The target is a PqqD family protein from Rothia, possibly a single domain of it.

Target sequence: MEKQIDPLYLRAEHTAFVYETDLDDSQEGSDKLYLANLLTSELLVLEGSGPVIWDLLDEPKTANTLMTQVAETFEVSVETVEGPVLSFLSSLENQGFVQH

Starting nanobody binder, numbered sequentially along the chain: QVQLVESGGGLVRTGGSLRLSCAASGSISGFQITKWYRQAPGLQREWIATIVSNRNTKYASSVEGRFTGSRENEETVYLYLNNLEPEDTAVYYCEVYDFVDEERYWGQGTQVTVSS

The predicted pose of the binder on its target:
């Protein structure tokens, strides 16, 4: 039997983030989330489903736990979100906003 | 290619109700967020509702308590408009962001006209 070690994903250290609606009350309905990596000066804007996934990384989680929670939030199957969630994690890790 | 079509608009008296539909034609994933906007003549487009899922909905203060959004399935979302007032007269648009294909789609709108 193969033992699997599932890494915990978490928000990278030195990441600042703010919702557009917290900066500007006139932007009611915006789902934009601004991220900044304070060590690298990388800037990123998340929209749509991305901010929801980011919120779920408020604590470290395995990819499987994150997929399950995303699927529950959107009331869809885990299979529907698996690819996009893994791609999101990889993309944000490459840009220095997520680590494991 | 996904196309969104809004429907269910029409002429209704003050205090009346309508149900709007936002229907996708083509392949769309369930991993999506649907928003409703409206635009009255001469005004900027106004956000009115966000539907992540049936348990996760959010409304503009101008319509909260009167409008309710719900998802029927991956292709169709409804917006229930209750206690309509003349100020609700506008073209209503849905917008879908599909996280799987990373695309944003808009419908062409449906007219709602509320008469006194």
């Amino acid at each position: 039997m193969e033992k699997q070690i599932d890494p915990l994903y978490l928000r990278a250290e030195h990441t600042a983030f703010v919702y557009e609606t917290d900066l500007d009350d006139s932007q009611e309905g915006s789902d934009k989330l601004y991220l900044a990596n304070l060590l690298t000066s990388e800037l990123l804007v998340l929209e749509g489903s991305g901010p929801v996934i980011w919120d779920l990384l408020d604590e470290p989680k395995t990819a499987n736990t994150l997929m399950t929670q995303v699927a529950e939030t959107f009331e869809v199957s885990v299979e529907t979100v698996e690819g996009p969630v893994l791609s999101f994690l990889s993309s944000l890790e490459n840009q220095g906003f997520v680590q494991h | 290619q996904v196309q969104l079509v809004e429907s269910g608009g029409g002429l209704v008296r003050t205090g009346g109700s309508l149900r709007l539909s936002c229907a996708a034609s083509g392949s769309i994933s369930g991993f999506q967020i649907t928003k409703w906007y409206r635009q009255a003549p001469g005004l900027q487009r106004e956000w009115i509702a966000t539907i992540v899922s049936n348990r996760n909905t959010k409304y503009a203060s101008s319509v909260e308590g009167r409008f309710t959004g719900s998802r029927e399935n991956e292709e169709t979302v409804y917006l229930y408009l209750n206690n309509l007032e003349p100020e609700d007269t506008a073209v209503y648009y849905c917008e879908v962001y599909d996280f799987v294909d990373e695309e944003r789609y808009w419908g062409q709108g449906t007219q709602v006209t509320v008469s006194s």

Every structure and outcome here is a computational prediction, not a measurement.

Round 1. May I ask whether swapping the binder's asparagine 54 to serine and asparagine 56 to aspartate is bad news for binding?

Prediction: Yes, very bad news. In the starting design, our incumbent, these CDR2 residues only graze the target's Glu75 and Thr73. The variant cannot be placed reliably on the target. A new negative charge near Glu75 may be unwelcome, but either swap could be responsible.

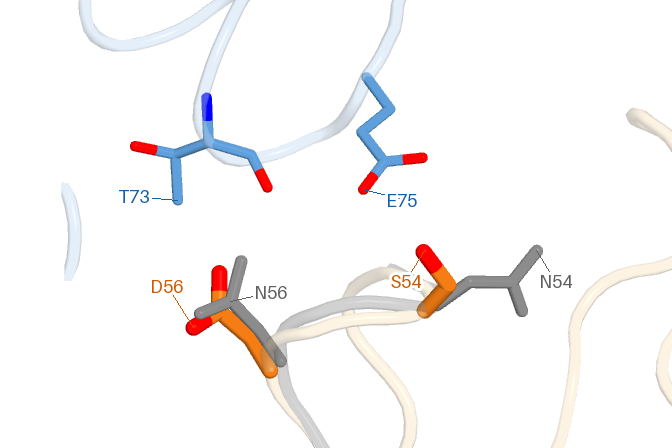
Asparagine 54 to serine and asparagine 56 to aspartate, overlaid on the earlier pose near target Thr73 and Glu75, with old side chains gray, new ones orange and target residues blue. Dashes in these pictures mark polar contacts in a single prediction; the discussion ignores those that don't recur across predictions.

Round 2. Evaluate glycine 30 to proline in the binder's CDR1: better, worse or equivalent?

Prediction: A much worse binder. Gly30 brushes the target's Val76, and with proline no dependable pose emerges. Proline's ring restricts the backbone and may forbid a shape this loop needs.

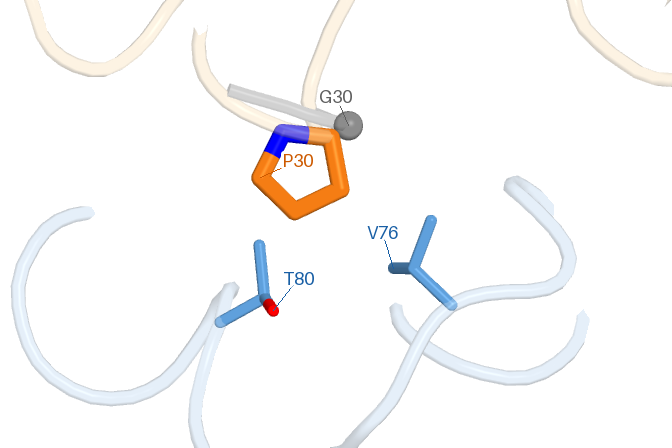
Glycine 30 to proline, overlaid on the earlier pose, with target Val76 and Thr80.

Round 3. Before I order the binder with asparagine 54 to proline, does that swap hurt binding?

Prediction: Yes, binding suffers badly. The binder adopts a different pose, and the light contact with the target's Glu75 gives way to nothing lasting. With so little direct contact to lose, a distorted CDR2 is a plausible cause.

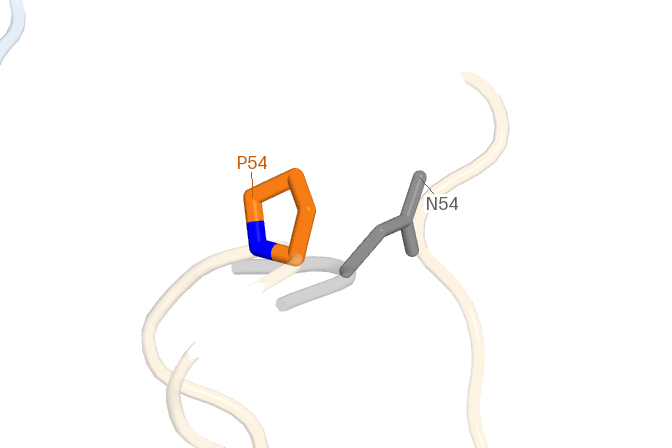
Asparagine 54 to proline, with the old binder overlaid on the new pose and no target residue near enough to draw.

Round 4. Does swapping the binder's phenylalanine 31 to isoleucine and isoleucine 33 to tyrosine compromise binding?

Prediction: Yes, binding is compromised. Phe31 in CDR1 nestles among the target's Ser49, Val70, Phe74, Val81 and Pro84, a largely hydrophobic helical patch. Isoleucine keeps Phe74 and Val81 and picks up Thr80, but loses the rest. Tyr33 still meets the target's Gly48 and trades Phe74 for a hydrogen bond to Asp31. That bond apparently cannot repay the lost packing, though the swaps are not tested separately.

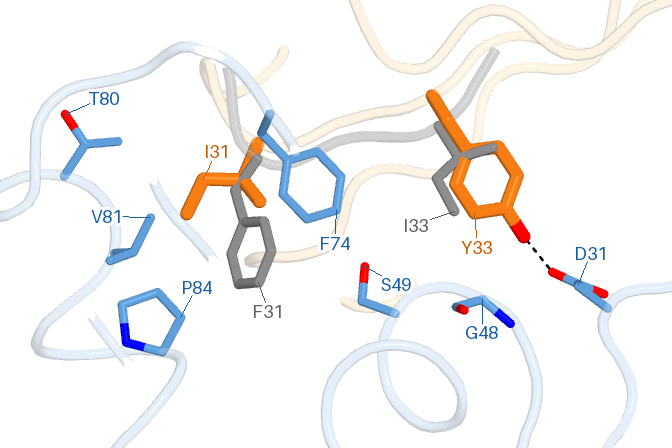
Phenylalanine 31 to isoleucine and isoleucine 33 to tyrosine, with target Asp31, Gly48, Ser49, Phe74, Thr80, Val81 and Pro84.

Round 5. Is the binder swap asparagine 54 to aspartate bad news for binding?

Prediction: Yes, seriously so. The pose changes, and residue 54 no longer grazes the target's Glu75 or holds any other contact. Repulsion between the acids could contribute, but uncharged proline fares poorly too, so the loop may depend on asparagine itself.

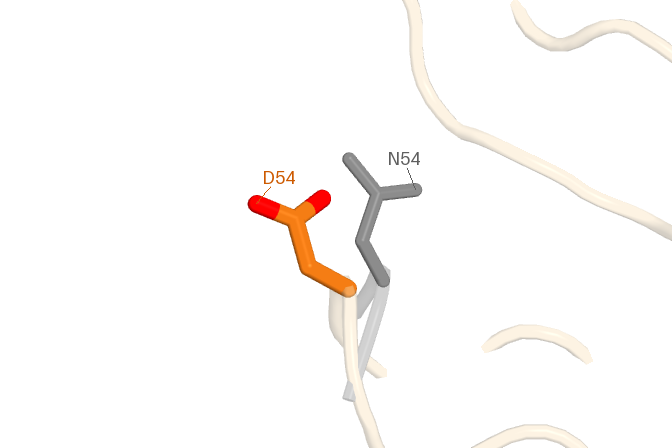
Asparagine 54 to aspartate, with the old binder overlaid on the new pose and no target residue within drawing range.

Round 6. How does the binder with glycine 30 to asparagine compare: better, worse or equivalent?

Prediction: Roughly equivalent, so the incumbent stays. Asparagine rests against the target's Val76, which glycine only brushes. It can adopt some of glycine's unusual backbone angles, which may be why it is tolerated where proline is not.

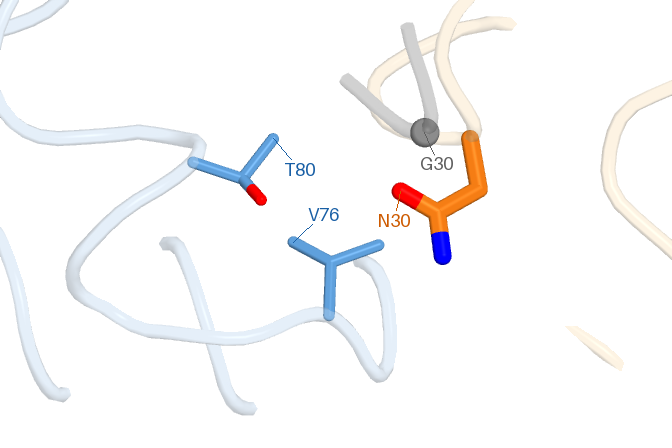
Glycine 30 to asparagine, with target Val76 and Thr80.

Round 7. Before arginine 55 to lysine goes on the binder order sheet, does it hurt binding?

Prediction: Yes, binding suffers greatly. Arg55 in CDR2 forms a salt bridge with the target's Glu75, while lysine merely lies against that residue. The charge is unchanged, so arginine's reach and broad hydrogen-bonding tip probably matter.

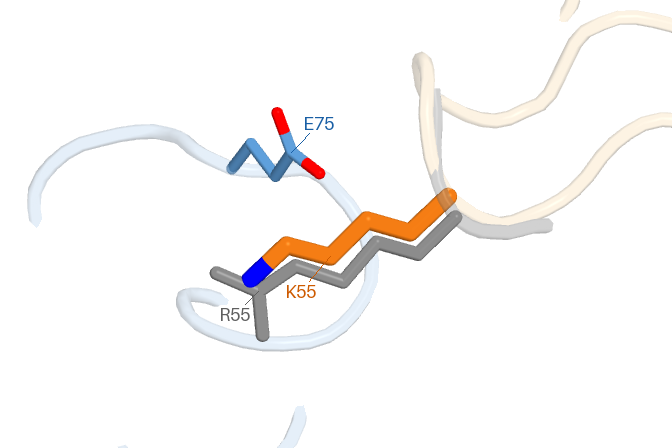
Arginine 55 to lysine, with target Glu75.

Round 8. Tell me if threonine 50 to serine, in the binder's CDR2, compromises binding.

Prediction: It doesn't; it strengthens it. Thr50 skims the target's Gly29, and serine makes no consistent contact. Elsewhere, the binder's framework Ser61 gains a hydrogen bond to the target's Glu28, while its Ile33 leaves Gly48. Removing a methyl group may let the surfaces settle differently, but the contacts do not clearly explain the gain. The Ser50 design becomes the incumbent.

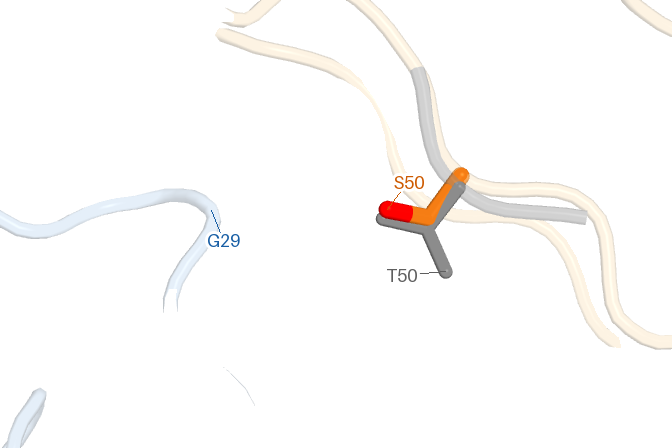
Threonine 50 to serine, with target Gly29.

Round 9. Would swapping the binder's phenylalanine 31 to alanine and arginine 104 to histidine be bad news for binding?

Prediction: Yes, very bad news. Alanine hardly reaches the target's Phe74, Thr80 and Val81, vacating the patch that the ring fills. In CDR3, the shorter, mostly uncharged histidine loses Arg104's salt bridge to the target's Glu47. Both losses could be costly, and this round cannot apportion them.

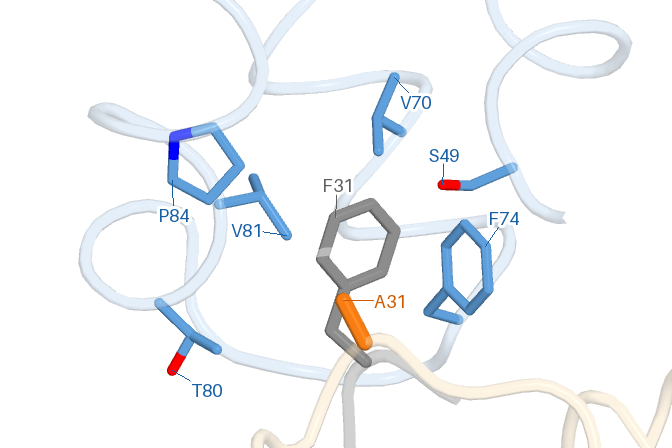
Phenylalanine 31 to alanine, with target Ser49, Val70, Phe74, Thr80, Val81 and Pro84.

Round 10. Evaluate arginine 55 to serine with asparagine 56 to valine: is the binder better, worse or equivalent?

Prediction: Far worse. In this incumbent, Arg55 and Asn56 sit only loosely against the target's Glu75 and Thr73, yet the variant finds no convincing pose. Such faint contacts do not explain so large a drop. Lost charge or an altered CDR2 shape might.

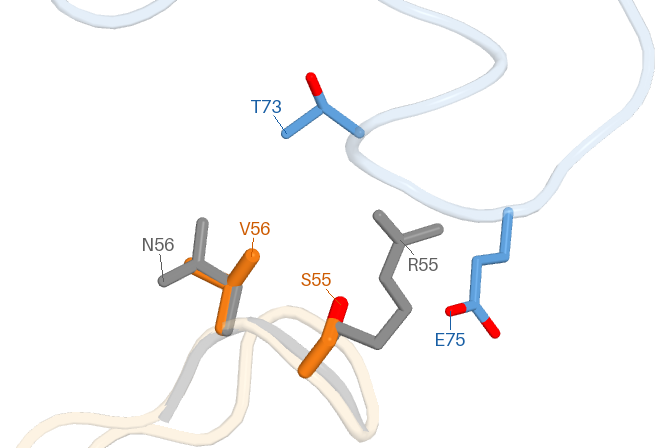
Arginine 55 to serine and asparagine 56 to valine, overlaid on the earlier pose, with target Thr73 and Glu75.

Round 11. Before I order phenylalanine 99 to valine in the binder's CDR3, does it hurt binding?

Prediction: Yes, severely. Phe99 covers the target's Gly48, Ser49 and Phe74, whereas valine meets Ser49 and Pro84. The binder's Ile33 gains contact with Gly48 and Phe74, but hydrogen bonds from its Lys35 to the target's Gly29 backbone and from its Ser61 to Glu28 disappear. Valine branches close to the backbone and may shift how the binder sits.

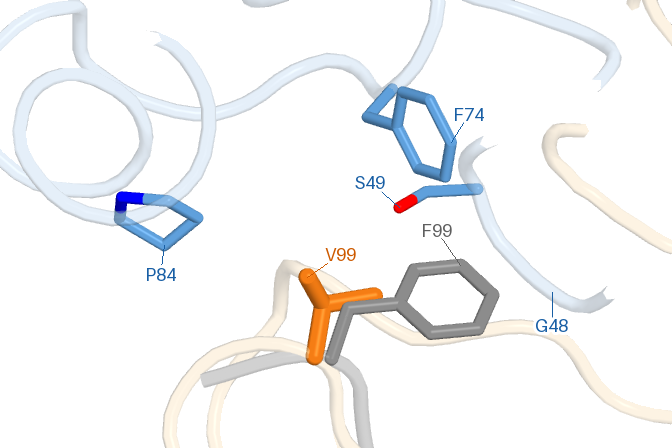
Phenylalanine 99 to valine, with target Gly48, Ser49, Phe74 and Pro84.

Round 12. Do the binder swaps tyrosine 97 to glutamine and phenylalanine 99 to glycine compromise binding?

Prediction: Yes, binding is heavily compromised. Both CDR3 rings lie against the target's Gly48, and Phe99 also reaches Ser49 and Phe74. In their place, Gln97 hydrogen-bonds to the Gly48 backbone and the Gly99 backbone to Ser49. The binder's Ile33 and Ser53 gain packing, while its Ser61 loses the bond to Glu28. The new polar contacts seem a poor substitute for the pair of rings.

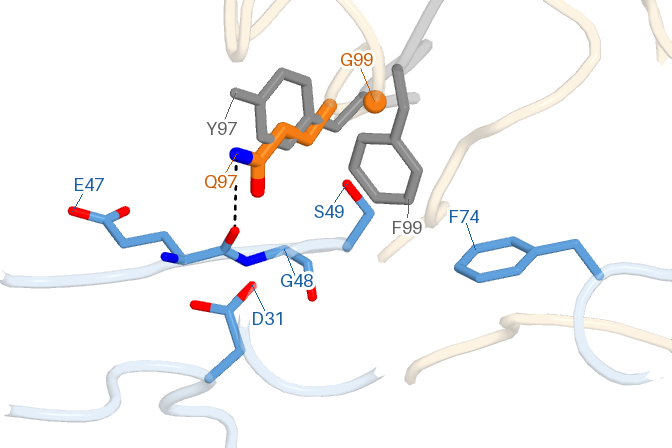
Tyrosine 97 to glutamine and phenylalanine 99 to glycine, with target Asp31, Glu47, Gly48, Ser49 and Phe74.

Round 13. May I ask whether valine 52 to leucine with phenylalanine 99 to leucine is bad news for the binder?

Prediction: No, it's good news for binding. Leu52 in CDR2 leans on the target's Phe74 as valine does, and Leu99 keeps Gly48, Ser49 and Phe74. Nearby, the binder's Ile33 regains Gly48, its Ser53 settles against Phe74, and its Arg55 adds a backbone hydrogen bond to Glu75. The leucines may allow a snugger fit around Phe74, though neither can take sole credit. Both join Ser50 in the new incumbent.

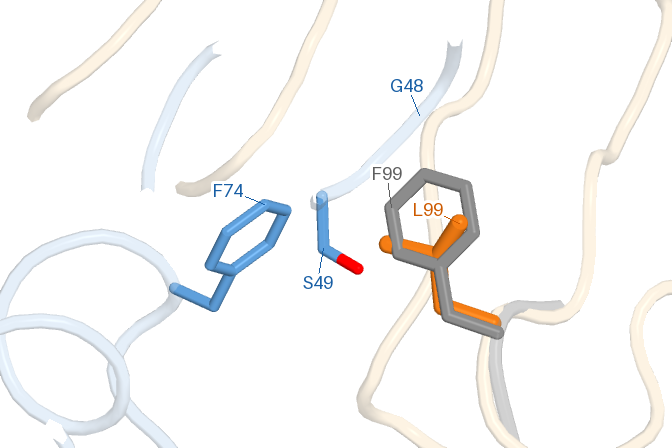
Phenylalanine 99 to leucine, with target Gly48, Ser49 and Phe74.

Round 14. Evaluate leucine 99 to glycine: better binder, worse binder or equivalent?

Prediction: About equivalent, and the incumbent keeps Leu99. Glycine gives up the packing against the target's Gly48, Ser49 and Phe74, only skimming Ser49 and Pro84, and the binder's Arg55 loses its backbone bond to Glu75. Possibly in compensation, the binder's Tyr97 reaches Ser49, while its Lys35 presses against the target's Asp31 and its Arg104 forms a salt bridge there. Small size alone therefore seems not to explain valine's result. Suspicion in round 12 also shifts toward the loss of Tyr97, although the incumbent has changed since.

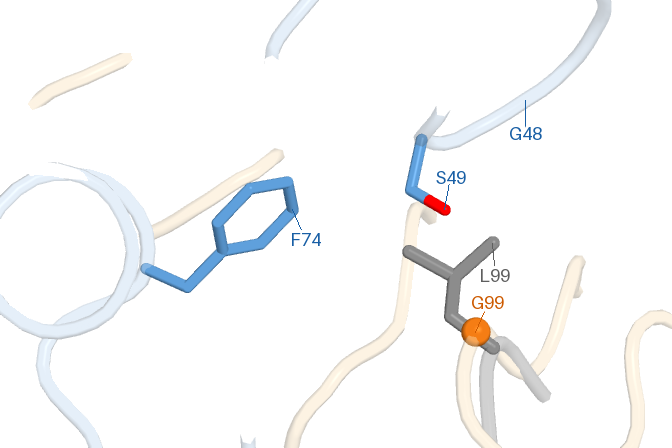
Leucine 99 to glycine, with target Gly48, Ser49 and Phe74.

Round 15. Before I order the binder with asparagine 54 to lysine and tyrosine 97 to glutamate, do these swaps hurt binding?

Prediction: Yes, binding suffers badly. Like asparagine, Lys54 only grazes the target's Glu75 and forms no salt bridge. Glu97 retains just a trace of tyrosine's contact with Gly48 and brings negative charge near the target's Glu47. The binder's Lys35 also loses its bond to Gly29, and its Leu99 leaves Ser49. Either swap could be to blame.

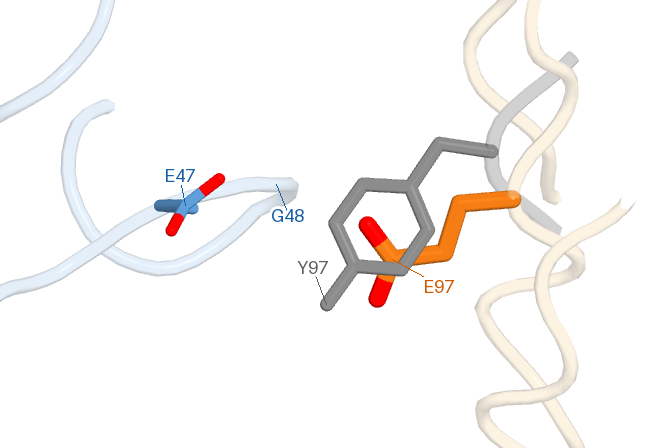
Tyrosine 97 to glutamate, with target Glu47 and Gly48.

Round 16. Tell me if glutamine 32 to leucine, in the binder's CDR1, compromises binding.

Prediction: Yes, drastically. Gln32 has only glancing contact with the target's Phe74, yet the leucine variant yields no trustworthy pose. The contacts do not account for this. Glutamine may help position its neighbors, Phe31 and Ile33.

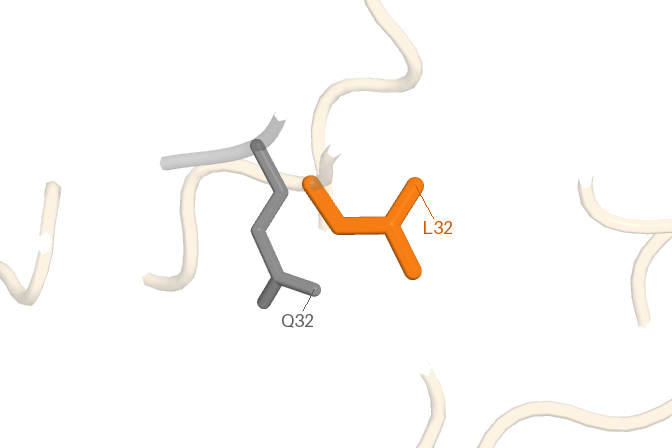
Glutamine 32 to leucine, with no target residue close enough to draw.

Round 17. Is serine 53 to glycine, in the binder's CDR2, bad news for binding?

Prediction: No, neither good nor bad, and the incumbent stands. Ser53 hydrogen-bonds to the target's Thr73 backbone and rests against Phe74 and Glu75, all of which glycine merely skims. A new backbone hydrogen bond from the binder's Asn54 to Glu75 may offset the loss.

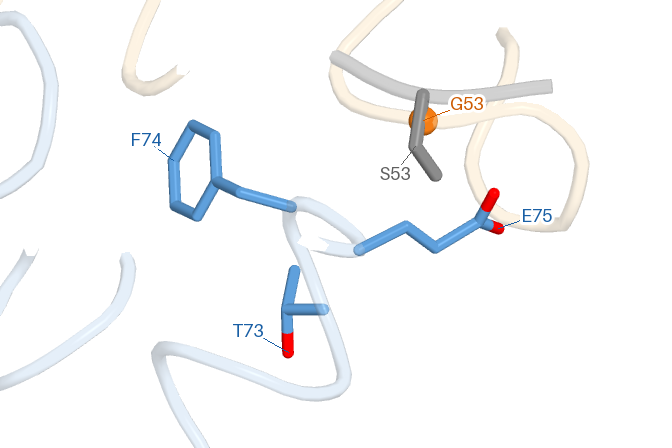
Serine 53 to glycine, with target Thr73, Phe74 and Glu75.

Round 18. Evaluate serine 53 to arginine with tyrosine 97 to threonine: is the binder better, worse or equivalent?

Prediction: Much worse. Arg53 stays against the target's Phe74 and forms a salt bridge with Glu75, but drops the bond to Thr73. The binder's Arg55 meanwhile loses both its salt bridge and its backbone bond to Glu75, suggesting that the arginines compete. Thr97 no longer reaches the target's Gly48, which could equally explain the decline.

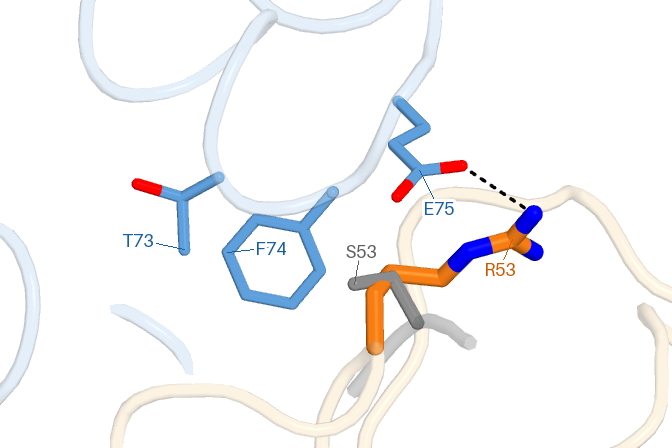
Serine 53 to arginine, with target Thr73, Phe74 and Glu75.

The best design overall is the incumbent from round 13, carrying threonine 50 to serine, valine 52 to leucine and phenylalanine 99 to leucine. It is predicted to bind far better than the starting design, with a confidently modelled interface.

Final sequence: QVQLVESGGGLVRTGGSLRLSCAASGSISGFQITKWYRQAPGLQREWIASILSNRNTKYASSVEGRFTGSRENEETVYLYLNNLEPEDTAVYYCEVYDLVDEERYWGQGTQVTVSS

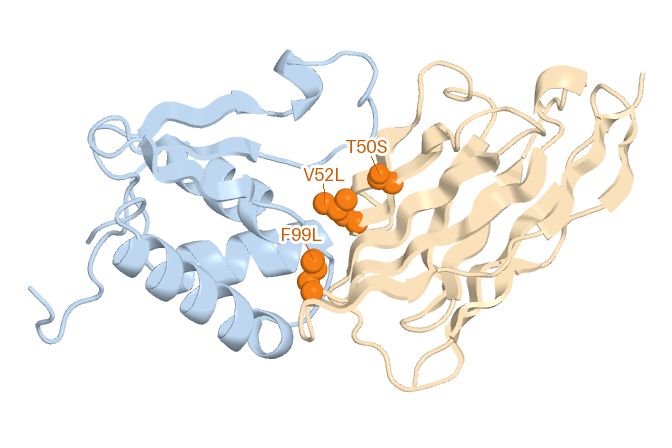
The final complex, with the target pale blue, the binder pale orange and the side chains that differ from the start as orange spheres.

For this target, the predictions favor hydrophobic cover around its Phe74. The binder's Phe31 fills the patch formed with Val70, Val81 and Pro84, while its Ile33, Leu52 and Leu99 also close in on Phe74. Position 99 accepts leucine, phenylalanine or, in the final background, glycine, but valine is disfavored. A ring at binder position 97 appears to suit the target's Gly48, which has no side chain to obstruct a flat surface. Every variant lacking Tyr97 is predicted to bind far worse, though each carries another swap.

Around this center, the predictions favor positive side chains facing the target's acids: Arg55 with Glu75, Lys35 with Asp31 and Arg104 with Glu47. The evidence is most direct at 55, where even lysine falls short. The binder's Ser53 and Asn56 hydrogen-bond to the target's Thr73 backbone, though glycine can stand in at 53. Its framework Trp47 and Ser61 hold the loop around the target's Glu28, untested by any swap, and serine is preferred to threonine at binder position 50.

The predictions argue against proline at binder position 30, leucine at 32 and every replacement tried for Asn54, even though the original residues scarcely meet the target. They also give no encouragement to placing acids near the target's glutamates, or to trading hydrophobic packing for a new hydrogen bond or salt bridge.